# Mutations in a minibinder against a deoxynucleotide monophosphate kinase

The target is a deoxynucleotide monophosphate kinase from Hyphomicrobiales: MKHRLIGLMGYAGAGKSEVARLLRERHGYQSPHIVQPLKAMLGTLLREIGHDAETIARYVDGDLKREVIPELGVTSTWAQQTLGNEWGRVCIRPDLWLSLWLARADKIIAGGGRVAQESVRFPNEAEALRARGALLIEVRRPGVGPLSDHPSEKLPAQADLILQNDGSLDDLRAAVDNLMAA

The starting design is a 94-residue minibinder: MSKQEKFEKLKYELLEEIDDIIGDADYQLEMGGEKPEHFPGFEELAKIRNRIEKENDVKKLVEIVKEMLEAFKDNMVFSQFDKILEELEEVERS

The predicted pose of the binder on its target:
């Protein structure tokens, strides 16, 4: 297998999530999210408060994500943002979440698995993936670019190749399959 | 494909594309590198996404998509949904 580690880049709306899904479903990749540990931490708090698993899922990633959690007095999004940045990156260390993801990815690859990072957003993420021999792919779609003129909307690195998403979902599937067959 | 299968495929495609937009913004906000004001309209889009997910009537779904496109008419990213809307309208008429 040529590509055990893949990093996907692209502007919002380019189709990165669909490419990741195709890699998971058709090519045996795992694509854990870099933020999954902080979501698990919030989920544990909500369980201790007394919420059931369905309600927790709705708060963490579902239709209640932007609603106030009554017991906390803030939205789930705010709780996640402050857990991610104010606690994780500032109080603990700037690369906390990246380092956890990399350790998980390393374990999967050491076990013979394949890993994709679904959304490489920061230069240090791209650097860490390249250091591990990753294939960095830009998913590109006509008419899709930055959501704003803010510098954070810049792509974090130059990709190794560009995957054009300029047709149907079936066309994208074929493009991913062809890439993986090469 | 049956009318119902076409509807479900198009609804899936619609949600996946909206989720790609939302997911990129959520990632930046959750990792603490960004602020909500850098992604204007994001909360409105997320509410529209939830309405789409729960909608099982093609006529009502077409109306929600038109509402989304009007709300974000000044953002070129949303022009990518024009084709999905046309296909949904074909299903509605079939």
């Amino acid at each position: 297998m040529k590509h055990r580690l893949i990093g996907l880049m692209g502007y919002a709306g380019a189709g990165k999530s669909e490419v990741a899904r195709l890699l998971r479903e058709r090519h045996g990749y795992q694509s854990p999210h870099i933020v999954q540990p902080l979501k698990a931490m919030l989920g544990t708090l909500l369980r201790e408060i007394g919420h059931d698993a369905e309600t927790i899922a709705r708060y963490v990633d579902g239709d209640l994500k932007r609603e106030v959690i009554p017991e906390l007095g803030v939205t789930s999004t705010w709780a996640q943002q402050t857990l991610g940045n104010e606690w994780g990156r500032v109080c603990i260390r700037p690369d906390l979440w990246l380092s956890l993801w990399l350790a998980r990815a390393d374990k999967i690859i050491a076990g013979g698995g394949r890993v994709a990072q679904e959304s490489v957003r920061f230069p240090n993420e791209a650097e860490a993936l390249r250091a591990r021999g990753a294939l960095l792919i830009e998913v590109r779609r006509p008419g899709v670019g930055p959501l704003s003129d803010h510098p954070s909307e810049k792509l974090p690195a130059q990709a190794d190749l560009i995957l054009q998403n300029d047709g149907s979902l079936d066309d994208l599937r074929a493009a991913v399959d062809n890439l993986m067959a090469a | 494909m049956s009318k119902q299968e076409k509807f479900e495929k198009l609804k899936y495609e619609l949600l996946e594309e909206i989720d790609d937009i939302i997911g990129d913004a959520d990632y930046q906000l959750e990792m603490g590198g960004e602020k909500p004001e850098h992604f204007p309209g994001f909360e409105e889009l997320a509410k529209i996404r939830n309405r789409i997910e729960k909608e099982n009537d093609v006529k009502k779904l077409v109306e929600i998509v038109k509402e989304m496109l009007e709300a974000f008419k000044d953002n070129m990213v949303f022009s990518q949904f024009d084709k999905i809307l046309e296909e949904l309208e074909e299903v509605e008429r079939s």

The binder lays its first helix across a chemically mixed site. The target offers a glycine-rich loop running into Lys16 and Ser17, a basic patch of Lys39, Lys65 and Arg66, and a hydrophobic patch of Ile34, Val35, Trp97 and Phe122. Alongside runs a target loop bearing Arg141, Leu147 and His150.

All structures and effects on binding described here come from a predictive model, not from laboratory measurements.

## Step 1: Lys54→Arg

Binder Lys54, on helix 2, has no consistent contact with the target. The mutation is predicted to be harmless but brings no gain, so it is dropped. Arginine keeps the charge and likewise finds no lasting partner.

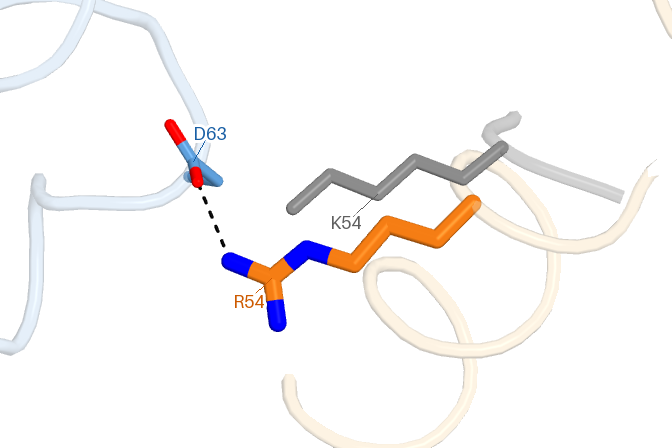
Lys54→Arg near target Asp63, with the old side chain in gray, the new one in orange and target residues in blue. Throughout, dashed lines are the polar contacts of just the one model drawn; the discussion ignores those that don't recur across predictions.

## Step 2: Glu30→Ile

Binder Glu30, on helix 1, forms salt bridges with target Lys39 and Lys65. The variant is level with the start by the score and is not kept. Isoleucine rests against target Leu38 and Gln80, so new packing may compensate for the lost charge pairing.

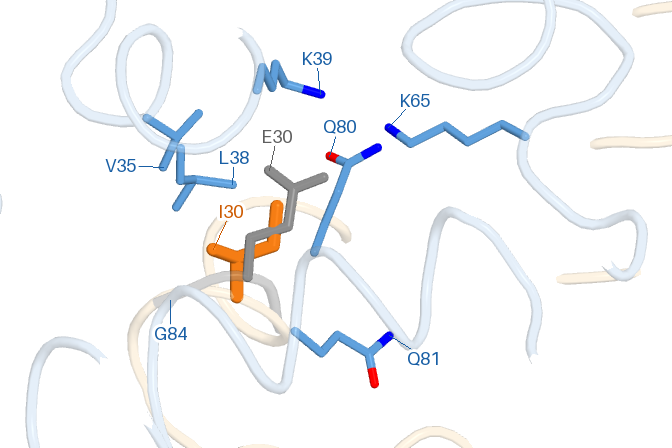
Glu30→Ile with target Leu38, Lys39, Lys65 and Gln80.

## Step 3: Met31→Trp/Glu34→Ser

Binder Met31, on helix 1, lies against target Val35 and Trp97, and its backbone hydrogen-bonds to Arg89. Binder Glu34, in the following loop, hydrogen-bonds to target His150 and touches Ser152. The pair is computed to be neutral, and the start stays in place.

Trp31 meets target Ile34 and Phe122, while Ser34 only grazes target Ser152. Binder Phe39 gains contact with target Leu147 and binder Glu43 pairs with target Arg66, but binder Tyr27 loses target Phe122. Gains and losses may simply cancel.

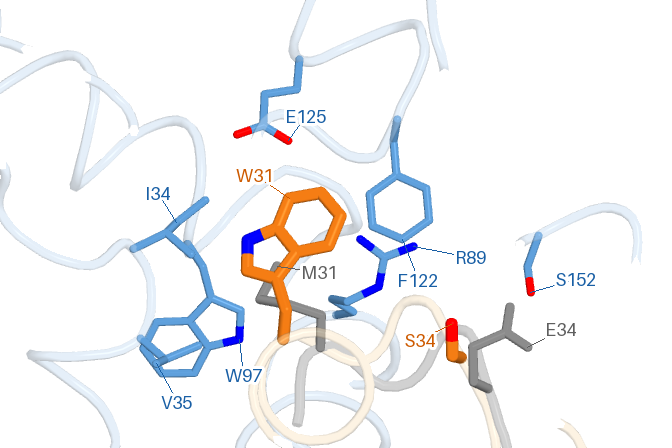
Met31→Trp/Glu34→Ser with target Ile34, Val35, Trp97, Phe122 and Ser152.

## Step 4: Ile22→Ala/Asp26→Ala

On binder helix 1, Ile22 brushes target Arg66, and Asp26 forms salt bridges with target Lys65 and Arg66. The double mutant is a far poorer predicted binder and is discarded. The model cannot place it reliably, so its contacts are unknown. The missing carboxylate is a plausible cause, though this step cannot separate the mutations.

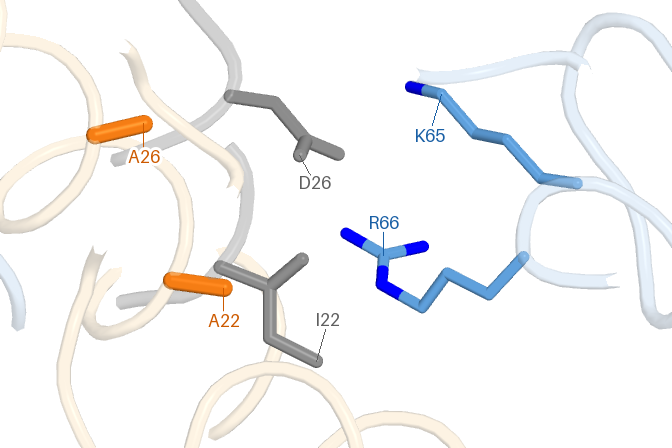
Ile22→Ala/Asp26→Ala laid onto the earlier design's pose, beside target Lys65 and Arg66.

## Step 5: Asp26→Ala

Here binder Asp26, the partner of target Lys65 and Arg66, changes alone. The calculation strongly disfavors the mutation, and it is dropped. Again no trustworthy complex emerges. Replacing Asp26 is thus enough for a large predicted loss, probably because alanine offers those basic residues no countercharge.

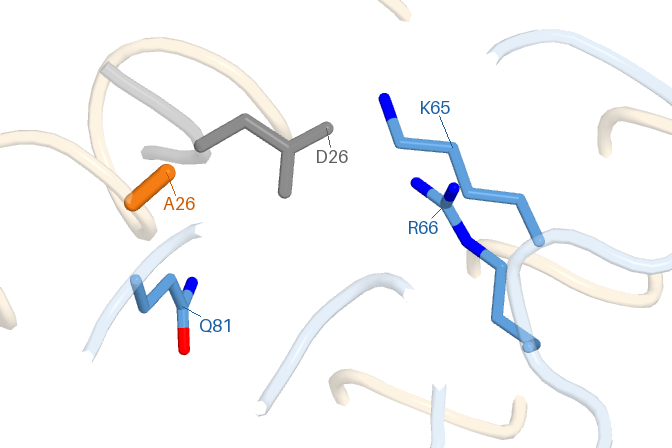
Asp26→Ala with target Lys65, Arg66 and Gln81.

## Step 6: Glu30→Leu

Leucine replaces the binder glutamate that pairs with target Lys39 and Lys65. The result is inferior to the start by the score and is set aside. Its position on the target is uncertain. Since isoleucine is tolerated, charge loss alone is an incomplete explanation; leucine, branching farther from the backbone, may be unable to supply the same compensating fit.

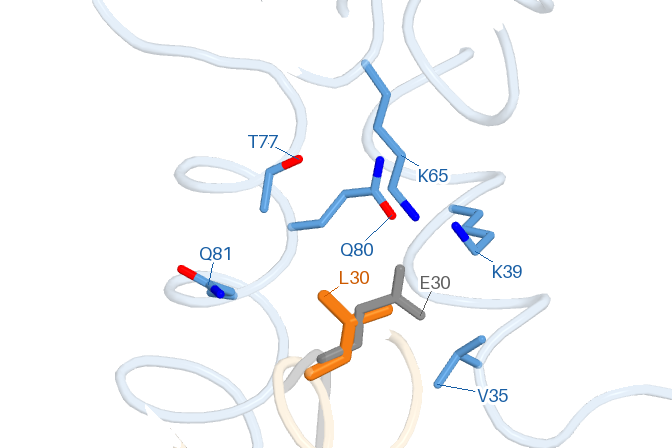
Glu30→Leu with target Val35, Lys39, Lys65 and Gln80.

## Step 7: Asp26→Gln

Binder Asp26, bridged to target Lys65 and Arg66, becomes a longer, neutral amide. This is predicted to be very harmful and is not retained. No dependable binding geometry results. Together with alanine, it suggests that the position needs aspartate's charge, and perhaps its short reach, more than polarity in general.

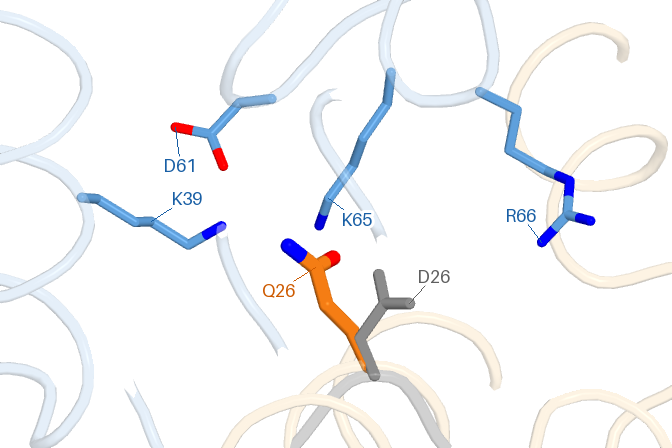
Asp26→Gln with target Lys39, Asp61, Lys65 and Arg66.

## Step 8: Tyr12→Gly/Asp24→Glu

On binder helix 1, Tyr12 has no regular target partner, while Asp24 hydrogen-bonds to the backbone of target Ala12 and pairs with target Lys16. The calculation is indifferent, so the start remains the best design so far. Glu24 touches target Ala12 and Leu147 and forms a salt bridge with target Arg121, apparently trading one basic partner for another.

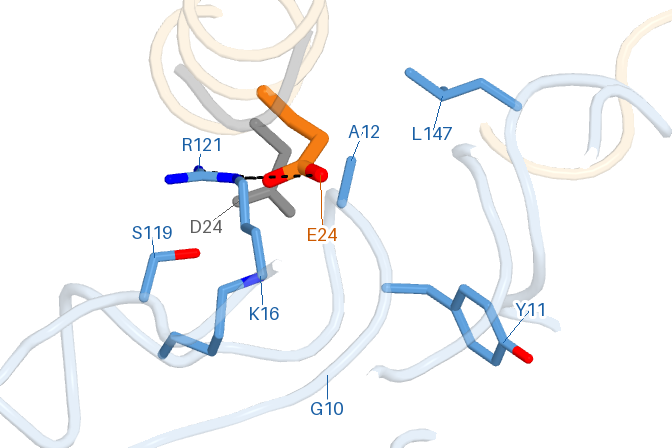
Asp24→Glu with target Ala12, Lys16, Arg121 and Leu147.

## Step 9: Glu34→Leu

Binder loop residue Glu34 hydrogen-bonds to target His150 and touches Ser152. The mutation is computed to be favorable, and this becomes the best design so far.

Leu34 lies against target His150, whose ring may suit a nonpolar neighbor, although binder His38 loses its hydrogen bond to that histidine. Elsewhere, binder Tyr12 now reaches target Glu18 and Leu169, and binder Tyr27 adds packing against target Glu125, so a subtle reseating of the helix may contribute.

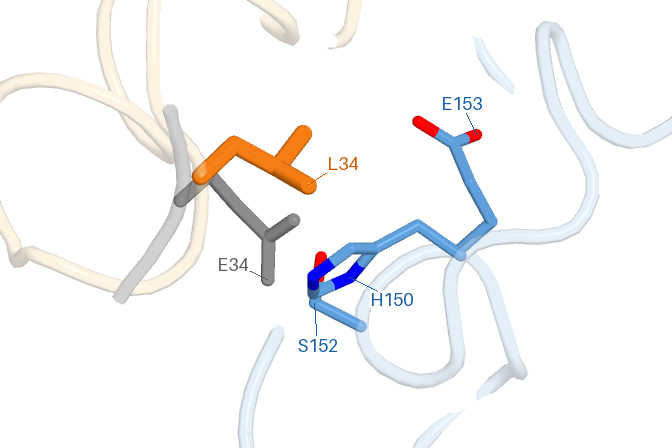
Glu34→Leu with target His150, Ser152 and Glu153.

## Step 10: Leu34→Tyr/Gln80→Phe

Binder Leu34 rests on target His150, and binder Gln80, on helix 4, hydrogen-bonds to target Arg141 and touches Val144. By the score, the pair roughly ties with the best design so far, and neither mutation is kept.

Tyr34 still covers target His150, and Phe80 leans on target Arg141 and Val144. Salt bridges appear from binder Asp24 and Lys54 to target Lys16 and Asp63, respectively, while binder Glu17 loses packing with target Arg141. The aromatic rings seem to provide comparable contacts without an advantage.

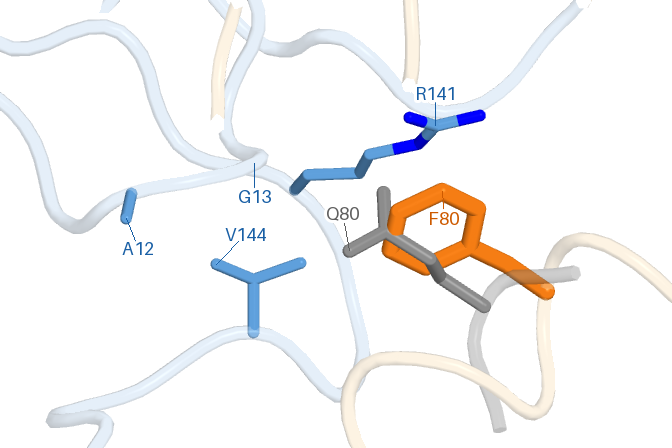
Gln80→Phe with target Arg141 and Val144.

## Step 11: Glu30→Ala/Asn50→Asp

In the Leu34 design, binder Glu30 pairs with target Lys39 and Lys65 and touches Val35 and Gln80. Binder Asn50, on helix 2, contacts target Asp63. The combination is computed to be unfavorable and is dropped.

Ala30 retains only a backbone hydrogen bond to target Asn85, and Asp50 scarcely reaches target Asp63. Binder Ile21, Tyr27 and Met31 also lose some packing. Alanine's lack of compensating bulk, repulsion between the aspartates, or both could be responsible.

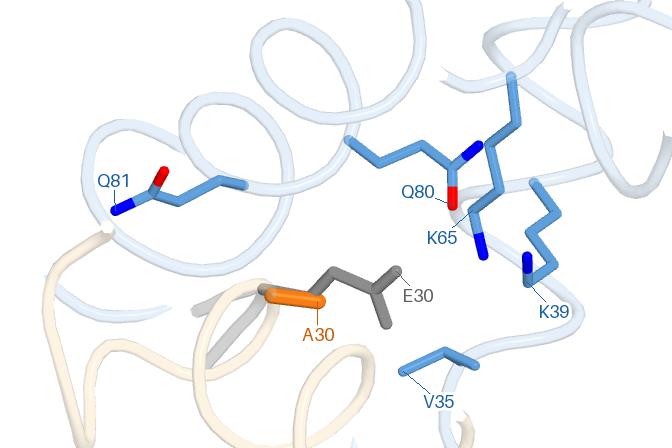
Glu30→Ala with target Val35, Lys39, Lys65 and Gln80.

## Step 12: Met31→Phe

Binder Met31 nestles among target Ile34, Val35, Arg89, Trp97 and Phe122. The variant is far inferior by the score, so methionine stays. The model finds no convincing placement. A rigid ring may fit less easily than a flexible chain, but size alone is an unlikely cause, because the larger tryptophan is tolerated alongside binder Ser34. The contacts leave that difference unexplained.

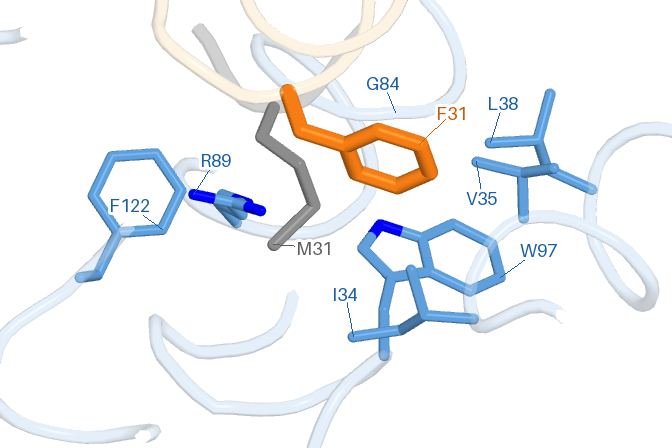
Met31→Phe with target Ile34, Val35, Arg89, Trp97 and Phe122.

## Step 13: Glu13→Asp

Binder Glu13, on helix 1, touches target Leu169. Shortening it is predicted to be harmless, with no benefit, and it is not carried forward. Asp13 keeps both the contact and the charge, which probably explains the tie despite some contacts shifting elsewhere.

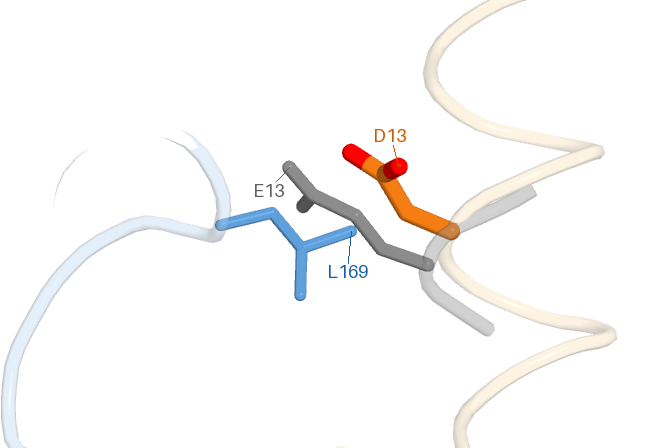
Glu13→Asp beside target Leu169.

## Step 14: Ala25→Val

Binder Ala25, on helix 1, makes no persistent target contact. The calculation favors valine, which joins Leu34 in the best design so far.

Val25 only just reaches target Leu147. Binder Ile21 exchanges contact with target Leu147 for Gly13, and binder Asp24 pairs with target Lys16. So light a direct contact hardly explains the gain; the added bulk may adjust how the helix sits.

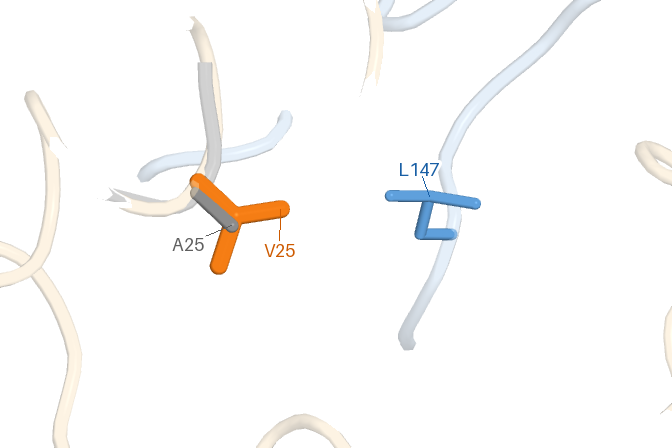
Ala25→Val beside target Leu147.

## Step 15: Glu16→Val/Glu17→Asn

On binder helix 1, Glu16 sits near the like-charged target Glu18, while Glu17 forms a salt bridge with target Arg141. The double mutant is a better predicted binder, and both mutations are kept.

Val16 rests against target Glu18, and Asn17 holds target Arg141 through a hydrogen bond. Relief of charge repulsion is a reasonable explanation, but neither mutation is tested alone.

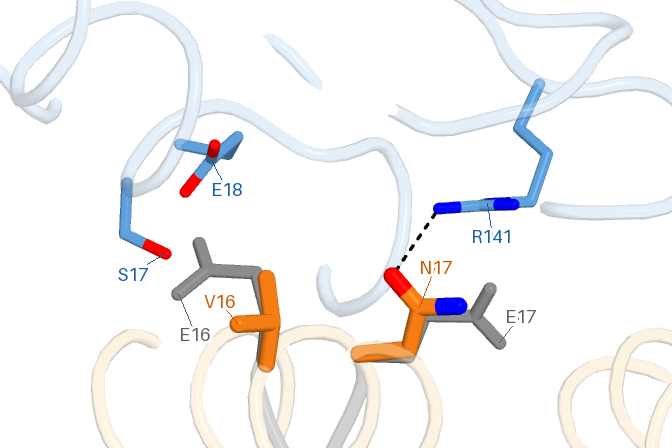
Glu16→Val/Glu17→Asn with target Ser17, Glu18 and Arg141.

## The resulting design

The overall best carries Glu16→Val/Glu17→Asn/Ala25→Val/Glu34→Leu. It is far superior to the start by the score, and its interface is modelled with confidence.

Its sequence is: MSKQEKFEKLKYELLVNIDDIIGDVDYQLEMGGLKPEHFPGFEELAKIRNRIEKENDVKKLVEIVKEMLEAFKDNMVFSQFDKILEELEEVERS

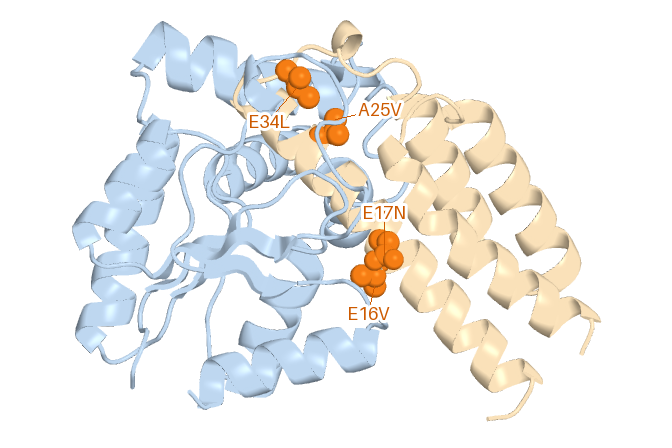
The whole final complex, with the target in pale blue, the binder in pale orange and side chains that differ from the start as orange spheres.

## What this target wants from a binder

The predictions favor an interface carried mainly by binder helix 1. The clearest preference is for Asp26 facing target Lys65 and Arg66. An acid also suits binder position 24, near target Lys16 and Arg121. Binder Asp20 hydrogen-bonds to the target's glycine-rich loop, and binder Tyr27 lies on the hydrophobic patch while bonding to target Glu125, though neither is varied here.

At binder position 30, glutamate and isoleucine do about equally well. Methionine suits position 31, and leucine at 34 is favored over glutamate against target His150. The calculations also prefer valine to alanine at binder position 25, and the neutral Val16/Asn17 pair to glutamates.

In the binder, the predictions argue against alanine or glutamine at 26, phenylalanine at 31, leucine at 30, and alanine at 30 combined with aspartate at 50.